Client: Which surface of my target, a DUF302 domain-containing protein from Gemmatimonadaceae, does this 68-residue minibinder cover?

Target: MTLPSPYAVPDLLDRLSALVVARELVVFARIEFSHDATAAGLTLSPMAQLVFGHPRGGTPVLAAAPLAGLELPLRALAWTDADANVWLSYVDPAELQDRYALPDSQAAGLQIIHELCLHAVA

Starting binder: DPAREMRELLRAARAGYREIRRRENRRRREAEASGDAAAVRRVRRGMRELADGFRETMELIEELFDSQ

Structure prediction before any mutation:
Amino acid sequence: MTLPSPYAVPDLLDRLSALVVARELVVFARIEFSHDATAAGLTLSPMAQLVFGHPRGGTPVLAAAPLAGLELPLRALAWTDADANVWLSYVDPAELQDRYALPDSQAAGLQIIHELCLHAVA
Amino acid sequence: DPAREMRELLRAARAGYREIRRRENRRRREAEASGDAAAVRRVRRGMRELADGFRETMELIEELFDSQ
């Protein structure tokens, strides 16, 4: 899923982070790709990632499907393309479910990323 | 009220898209004034991609509330 954003990358992730916390989820990490590149003397158009999920994590999912740990907890990428457009991208929970053979009950808990990202770009 | 929430989200998404379009139109006009044909092409391509992304955003909003 890839959604256009009227917000710059920092503001977009601040909005998403606030929405995550408002839903009683936890922000586990914020990875500042373009800031890290600048600190290393390199150039990258604004880009950062938010990693978030349930406070207890995904222990039942990971116990049953350990390889899902490659793509969970949930993640969203805020990035700037060559045309200066800003996007919010994330893996569709249906693709995660299919790829890792997740039970419906566990995949249902991942659906919240659609709503969170829609509100973040609104 | 899910119907009201959907309408508010659709309205906000449209407003955001209008703001992006205004910004991109300014960039296109500046590139035209400078004679930078390659920049004009880049802005026009980006505006087409934005229109596609906005359509998908609207479809996702509708799907989200149809499942409730």
């Amino acid at each position: 899923m890839t959604l256009p954003s009227p917000y710059a990358v920092p503001d977009l992730l601040d909005r998403l982070s606030a929405l995550v916390v408002a839903r009683e989820l936890v922000v586990f990490a914020r990875i500042e790709f373009s800031h890290d590149a600048t600190a290393a003397g390199l150039t990258l158009s604004p880009m950062a990632q938010l990693v978030f999920g349930h406070p207890r994590g995904g222990t039942p999912v990971l116990a049953a499907a350990p390889l899902a740990g490659l793509e969970l907890p949930l993640r969203a990428l805020a990035w700037t393309d060559a045309d200066a457009n800003v996007w919010l991208s994330y893996v569709d929970p249906a693709e995660l479910q299919d790829r890792y053979a997740l039970p419906d009950s566990q995949a249902a808990g991942l659906q919240i990323i659609h709503e969170l990202c829609l509100h973040a770009v609104a | 009220d899910p119907a009201r929430e959907m309408r508010e989200l659709l309205r906000a998404a449209r407003a955001g898209y209008r703001e992006i379009r205004r910004r991109e139109n300014r960039r296109r006009r500046e590139a035209e004034a400078s004679g930078d044909a390659a920049a004009v092409r880049r802005v026009r391509r980006g505006m087409r991609e934005l229109a596609d992304g906005f359509r998908e955003t609207m479809e996702l909003i509708e799907e989200l509330f149809d499942s409730q």

Consultant: Its two helices cover the target's N-terminal stretch, the strand and loop region from Asp81 to Trp87, and the C-terminal helix. All structures and outcomes here come from computer prediction, with nothing measured in a lab. Each trial changes the binder and is compared with the template, the best design so far.

Client: Gly16 grazes the target's Pro6. Where does Gly16Asn land relative to the template?

Consultant: Far above it, by prediction. Asn16 rests against Pro6 and hydrogen-bonds to the backbone of the target's Val121, probably anchoring the first helix where glycine offered no side chain. The change carries forward.

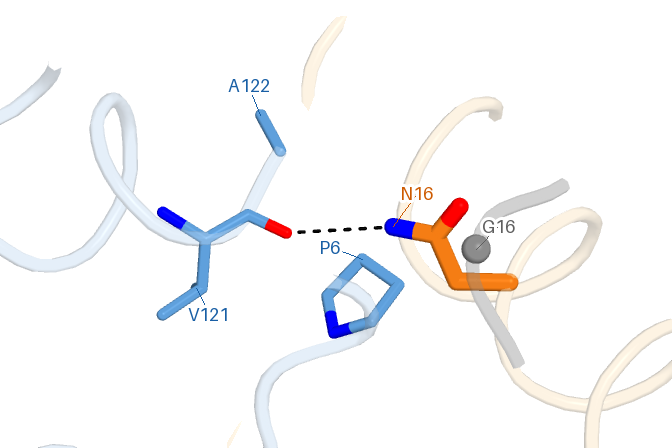
Gly16Asn near Pro6, Val121 and Ala122, with the old side chain gray, the new one orange and target residues blue. Only one of the repeated predictions is pictured each time, with dashes for its possible hydrogen bonds; the text goes by what most predictions agree on, which may be fewer bonds.

Client: Phe65 lies against the target's Glu115. Does Phe65Trp retain, exceed or fall short of the template's binding?

Consultant: It is predicted to fall far short. Trp65 finds no steady contact and the binder shifts, suggesting the double ring is too bulky here.

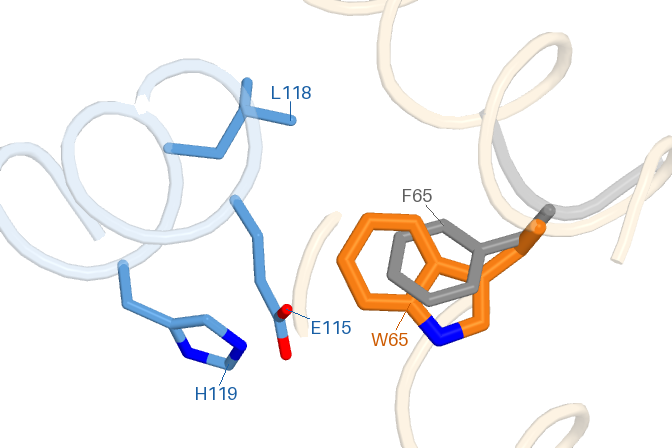
Phe65Trp beside the target's Glu115, Leu118 and His119.

Client: Glu5 hydrogen-bonds to the target's His119, near its like-charged Glu115, and Glu56 brushes its Thr2. Is binding preserved with Glu5Trp+Glu56Met?

Consultant: No, predicted binding drops sharply. The model cannot place the binder reliably, so contacts offer no explanation.

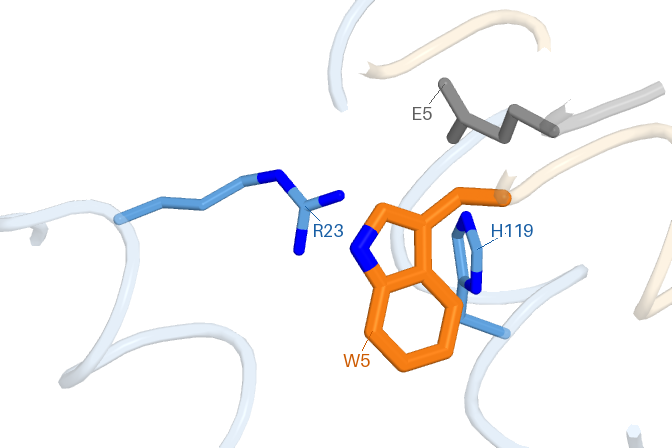
Glu5Trp overlaid on the template's pose, near the target's Arg23 and His119.

Client: Where does Arg14Ala+Ala37Glu+Gly53Arg land? Only Gly53 touches the target, lightly, at Pro4 and Trp87.

Consultant: Below the template, the model says. Arg53 presses on the target's Thr2, Pro4 and Trp87, while the binder's Ile20 leaves Pro6. A long side chain may wedge the helices out of position, though the other changes could contribute.

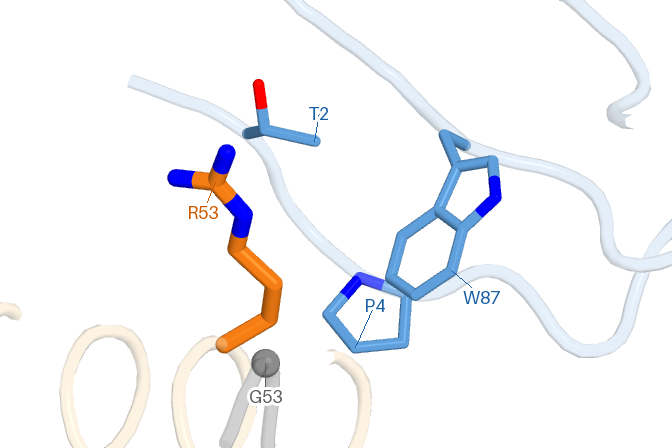
Gly53Arg against the target's Thr2, Pro4 and Trp87.

Client: Arg45 forms a salt bridge with the target's Asp83, and Phe65 meets its Glu115. Does Arg45Leu+Phe65Asp match the template?

Consultant: It falls far short in the prediction, with no dependable pose. Removing a salt bridge and putting an acid beside Glu115 are both plausible causes.

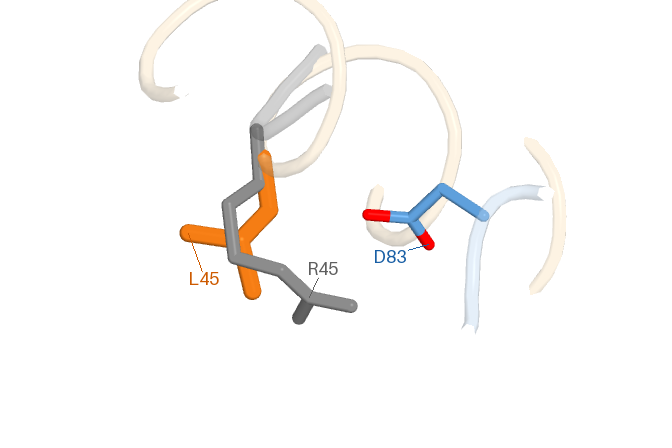
Arg45Leu overlaid on the template's pose, near the target's Asp83.

Client: Leu9 sits on the target's Leu118 and His119, and Glu56 skims its Thr2. Does binding survive Leu9Ile+Glu56Thr?

Consultant: Predicted binding is greatly reduced, and the placement is uncertain. Both new side chains branch close to the backbone, which may suit these helices poorly.

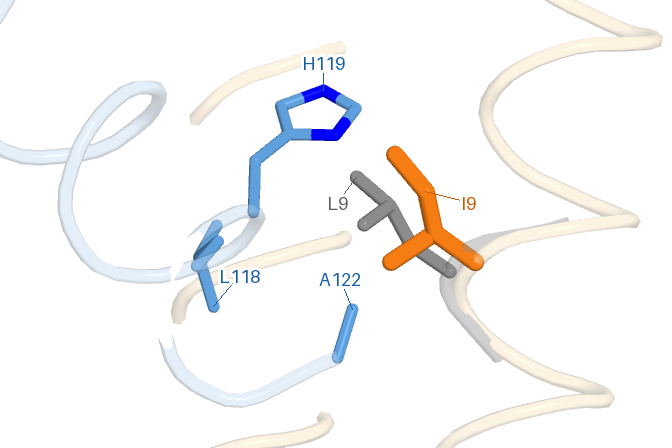
Leu9Ile overlaid on the template's pose, by the target's Leu118, His119 and Ala122.

Client: Gly46 barely reaches the target's Asp83 and Asn85, while Leu64 lies on its His114 and Glu115. Where does Gly46Ala+Leu64Val land?

Consultant: Above the template, as modelled, so both changes stay. Ala46 meets Asp83, and Val64 keeps leucine's partners while adding the target's Leu118. Alanine may steady the helix and valine may fit more snugly, but their contributions can't be separated.

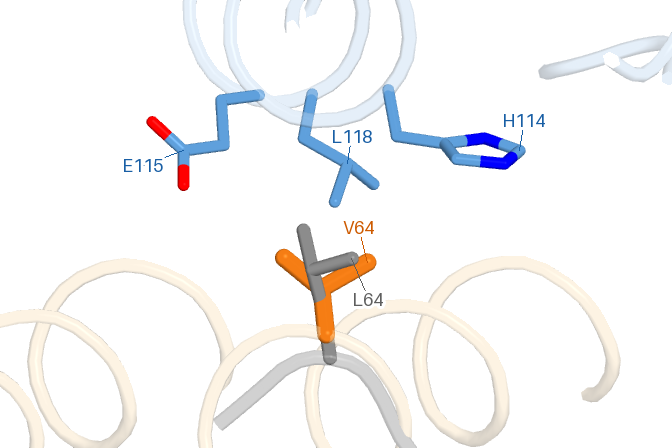
Leu64Val against the target's His114, Glu115 and Leu118.

Client: Pro2 has no steady contact, Ile20 touches the target's Pro6, and Phe65 its Glu115. Does Pro2Arg+Ile20Leu+Phe65Tyr exceed the template or fall short?

Consultant: It exceeds it in predicted binding, and all three carry forward. Arg2 makes a salt bridge with Glu115, Leu20 keeps Pro6, and Tyr65 stays on Glu115 while hydrogen-bonding to the target's His119. The added polar links probably help, though no change is isolated.

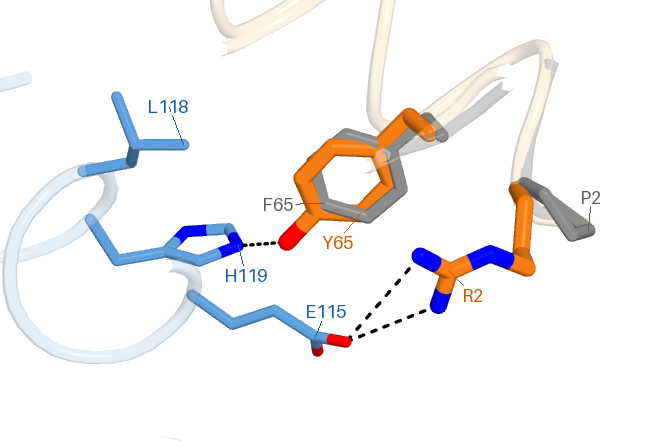
Phe65Tyr and Pro2Arg around the target's Glu115, Leu118 and His119.

Client: Now Arg2 pairs with the target's Glu115, Leu20 meets its Pro6, and Ala46 its Asp83. Is binding preserved with Arg2His+Leu20Trp+Ala46Gly?

Consultant: No, it is expected to weaken. His2 loses the salt bridge, Gly46 lets go of Asp83, and Trp20 moves to the target's Asn85 and Trp87 as the binder shifts. Any of these could be responsible.

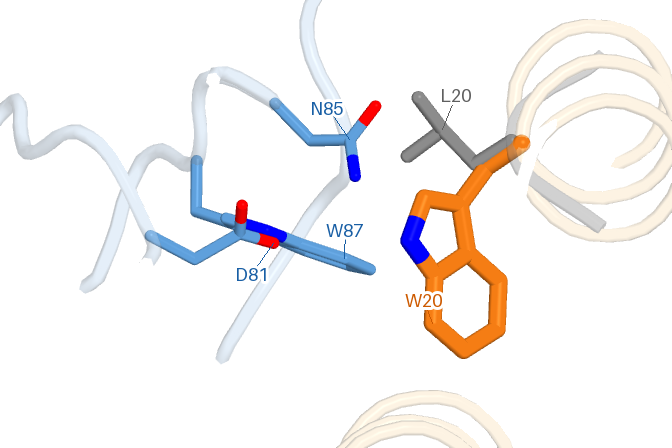
Leu20Trp near the target's Asp81, Asn85 and Trp87, with the old binder overlaid on the new pose.

Client: Ala46 touches the target's Asp83, Glu49 sits near its acidic Asp81 and Asp83, and Gly53 grazes its Pro4 and Trp87. Where does Ala46Val+Glu49Asp+Gly53Gln land?

Consultant: Below the template, by prediction. Val46 keeps Asp83, Asp49 withdraws from the acids, and Gln53 contacts Pro4 and Trp87. That looks favorable, so the contacts don't explain the decline, although crowding at 53 is possible.

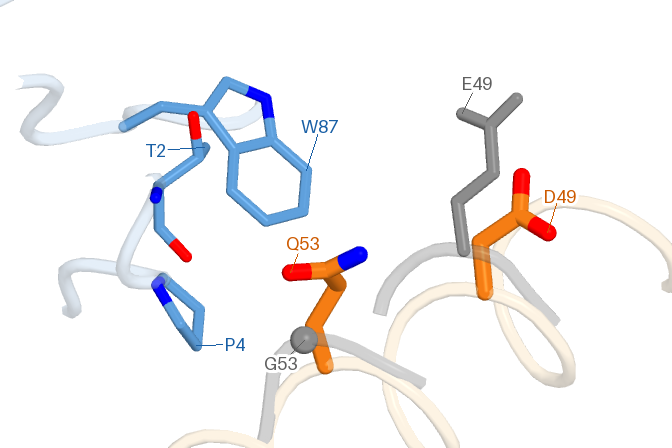
Gly53Gln and Glu49Asp near the target's Thr2, Pro4 and Trp87.

Client: Glu24 hydrogen-bonds to the target's Asn85, and Gly53 still skims its Pro4 and Trp87. Does Glu24Asp+Gly53Ala retain the template's binding?

Consultant: It does in the model, and the template stays. Asp24 hardly reaches Asn85, but the binder's Arg23 picks up a hydrogen bond there. Ala53 nestles against Pro4 and Trp87, so a methyl group apparently fits.

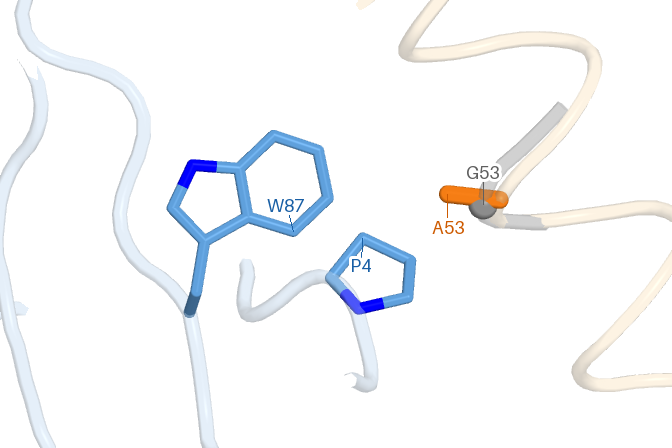
Gly53Ala against the target's Pro4 and Trp87.

Client: Arg2 pairs with the target's Glu115, Glu5 bonds to its His119, and Leu60 lies across its Met1, His114 and Leu118. Is binding preserved with Arg2His+Glu5Tyr+Leu60Glu?

Consultant: No, predicted binding falls steeply, with no trustworthy pose. Burying a charge in leucine's largely nonpolar seat is a likely cost, but the other changes may matter too.

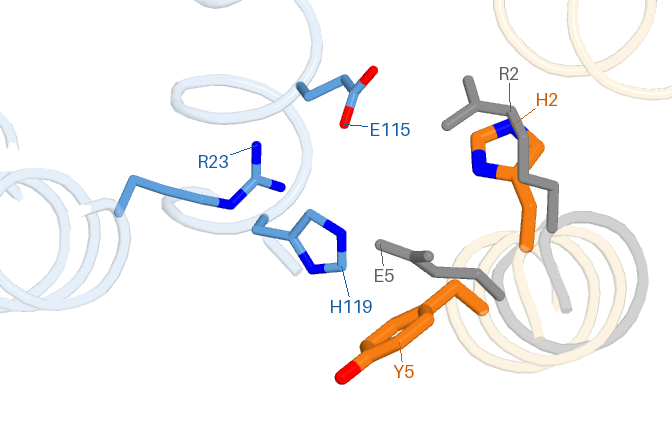
Glu5Tyr and Arg2His overlaid on the template's pose, near the target's Arg23, Glu115 and His119.

Client: Where does Glu5Gln+Glu24Thr land? Those glutamates hydrogen-bond to the target's His119 and Asn85, respectively.

Consultant: On par, as predicted, so the template stands. Both bonds go, while the binder's Tyr65 gains one to the target's Glu115. Neither glutamate seems essential, and removing Glu5's repulsion from Glu115 may offset its lost bond.

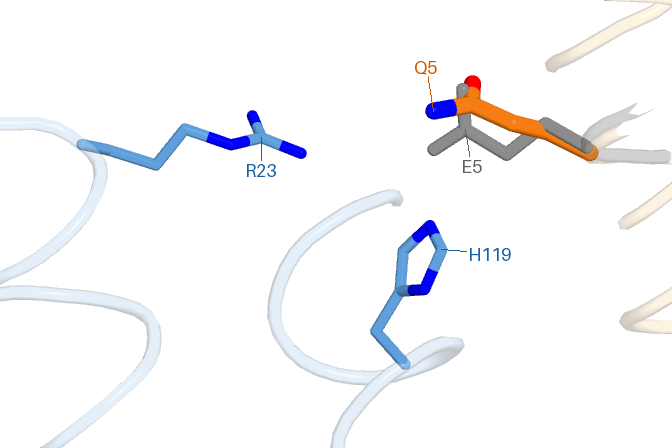
Glu5Gln near the target's Arg23 and His119.

Client: The binder's Arg23 brushes the target's Pro6, while Leu50 and Gly53 brush its Pro4 and Trp87. Does Arg23Lys+Leu50Met+Gly53Asn keep up with the template?

Consultant: It is predicted to fall short. Lys23 bonds to the target's Asn85, which Met50 grazes, and Asn53 bonds to the backbone of its Thr2. However, the binder's Glu5, Leu20 and Ala46 lose contacts, so the new bonds may come at the expense of overall fit.

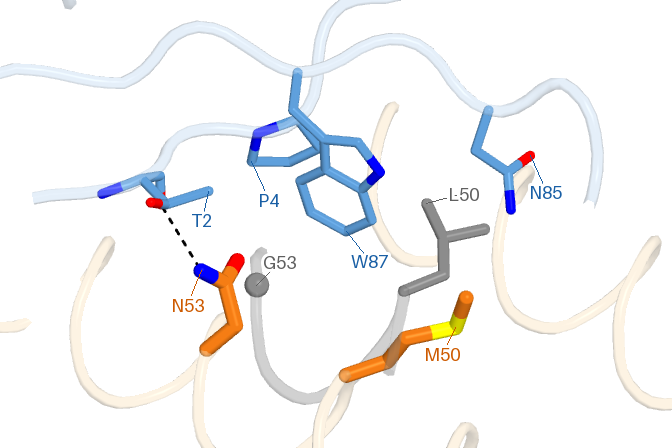
Gly53Asn and Leu50Met near the target's Thr2, Pro4, Asn85 and Trp87.

Client: Is binding preserved with Glu24Ser alone, given Glu24's hydrogen bond to the target's Asn85?

Consultant: Yes, predicted binding is essentially preserved, and the template is kept. Ser24 has no steady contact, and the binder's Arg27 loses its bond to the backbone of the target's Asp83. Both bonds appear dispensable.

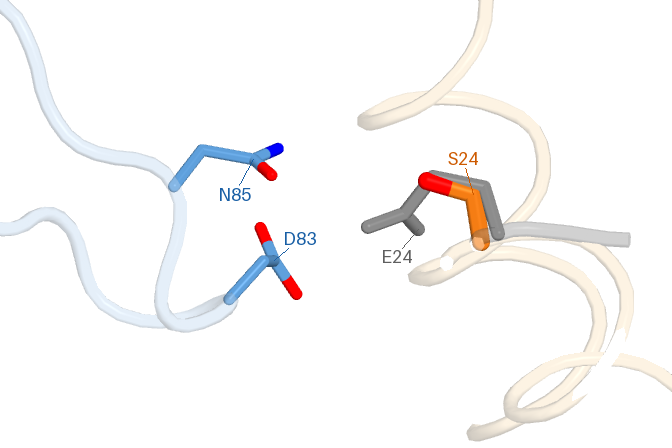
Glu24Ser near the target's Asp83 and Asn85.

Client: Leu9 rests on the target's Leu118 and His119, and Leu20 on its Pro6. Where does Leu9Trp+Leu20His land?

Consultant: Far below the template, by prediction, with no reliable placement. Since the Leu9Ile variant also fared badly, this site may need leucine's shape, but neither trial isolates it.

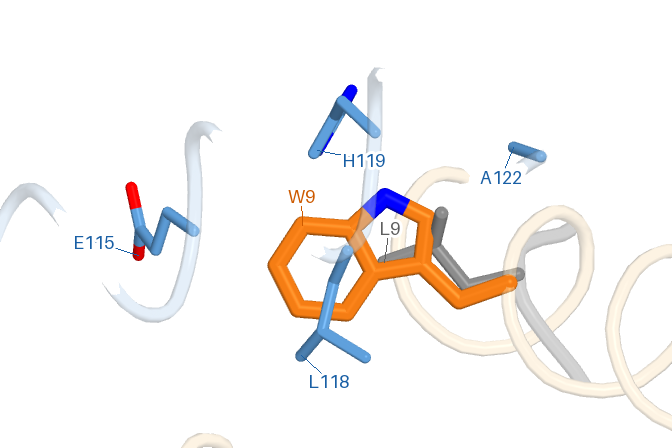
Leu9Trp near the target's Glu115, Leu118, His119 and Ala122.

Client: Ala12 touches the target's Ala122, Glu24 bonds to its Asn85, and Asp52 has no steady partner. Does Ala12Gly+Glu24Lys+Asp52Glu retain the template's binding?

Consultant: It retains it in the model, without replacing the template. Gly12 loses its contact, Glu52 makes none, and Lys24 still bonds to Asn85. The binder's Arg45 regains its salt bridge with the target's Asp83, perhaps compensating.

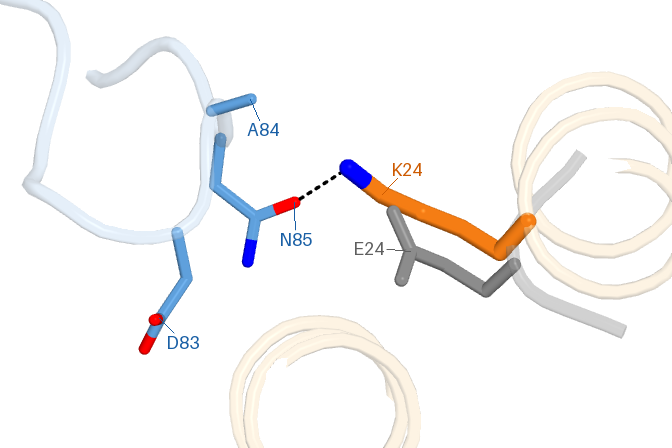
Glu24Lys near the target's Asp83, Ala84 and Asn85.

Client: Glu5 bonds to the target's His119, the binder's Arg23 grazes its Pro6, and Phe54 sits on its Pro4. Is binding preserved with Glu5Lys+Arg23Gln+Phe54Met?

Consultant: No, predicted binding is reduced. Lys5 and Gln23 make no steady contacts, while Met54 keeps Pro4. A flexible chain may cover proline less well than an aromatic ring, though the cause is unresolved.

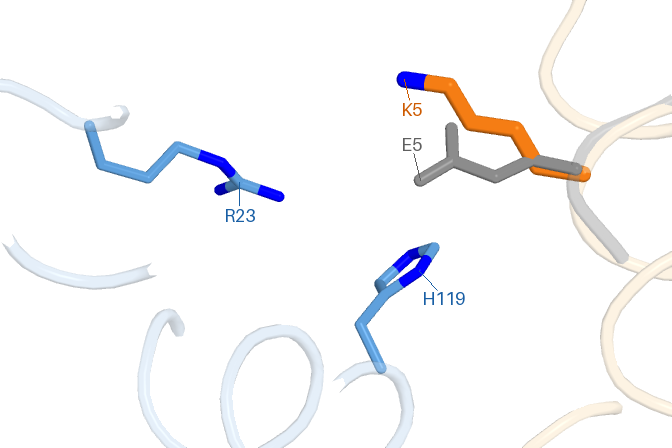
Glu5Lys near the target's Arg23 and His119.

Client: Which design comes out best overall?

Consultant: The one carrying Pro2Arg+Gly16Asn+Ile20Leu+Gly46Ala+Leu64Val+Phe65Tyr. It has a confidently modelled interface and is predicted to bind far better than the start.

Final binder: DRAREMRELLRAARANYRELRRRENRRRREAEASGDAAAVRRVRRAMRELADGFRETMELIEEVYDSQ

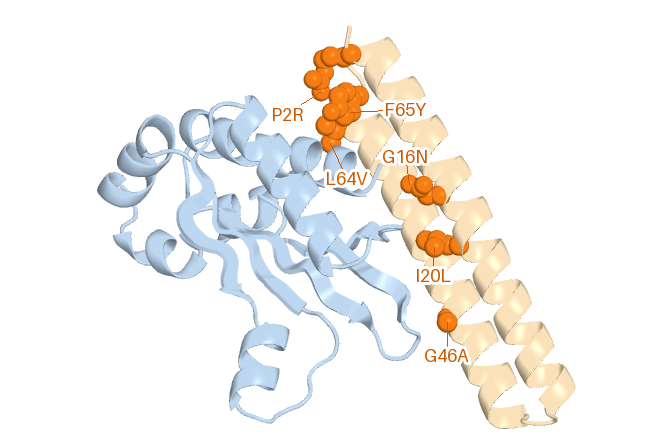
The final complex, with the target pale blue, the binder pale orange and side chains that differ from the start as orange spheres.

Client: So what does this target want from a binder?

Consultant: The predictions most clearly favor asparagine at binder position 16, reaching the target's Val121 backbone. They also favor nonpolar Leu9, Leu60, Ile61 and Val64 around the target's Leu118, with Arg2 and Tyr65 supplying polar links to its Glu115 and His119. Leu20 and Phe54 cover the target's Pro6 and Pro4, and a small Ala46 meets its Asp83. Most of that support comes from contacts and combined changes. Position 24 tolerates varied polar side chains.

The predictions argue against tryptophan at 65 and, less directly, against replacing Leu9, putting acids at 60 or 65, aromatics at 5, or anything larger than alanine at 53.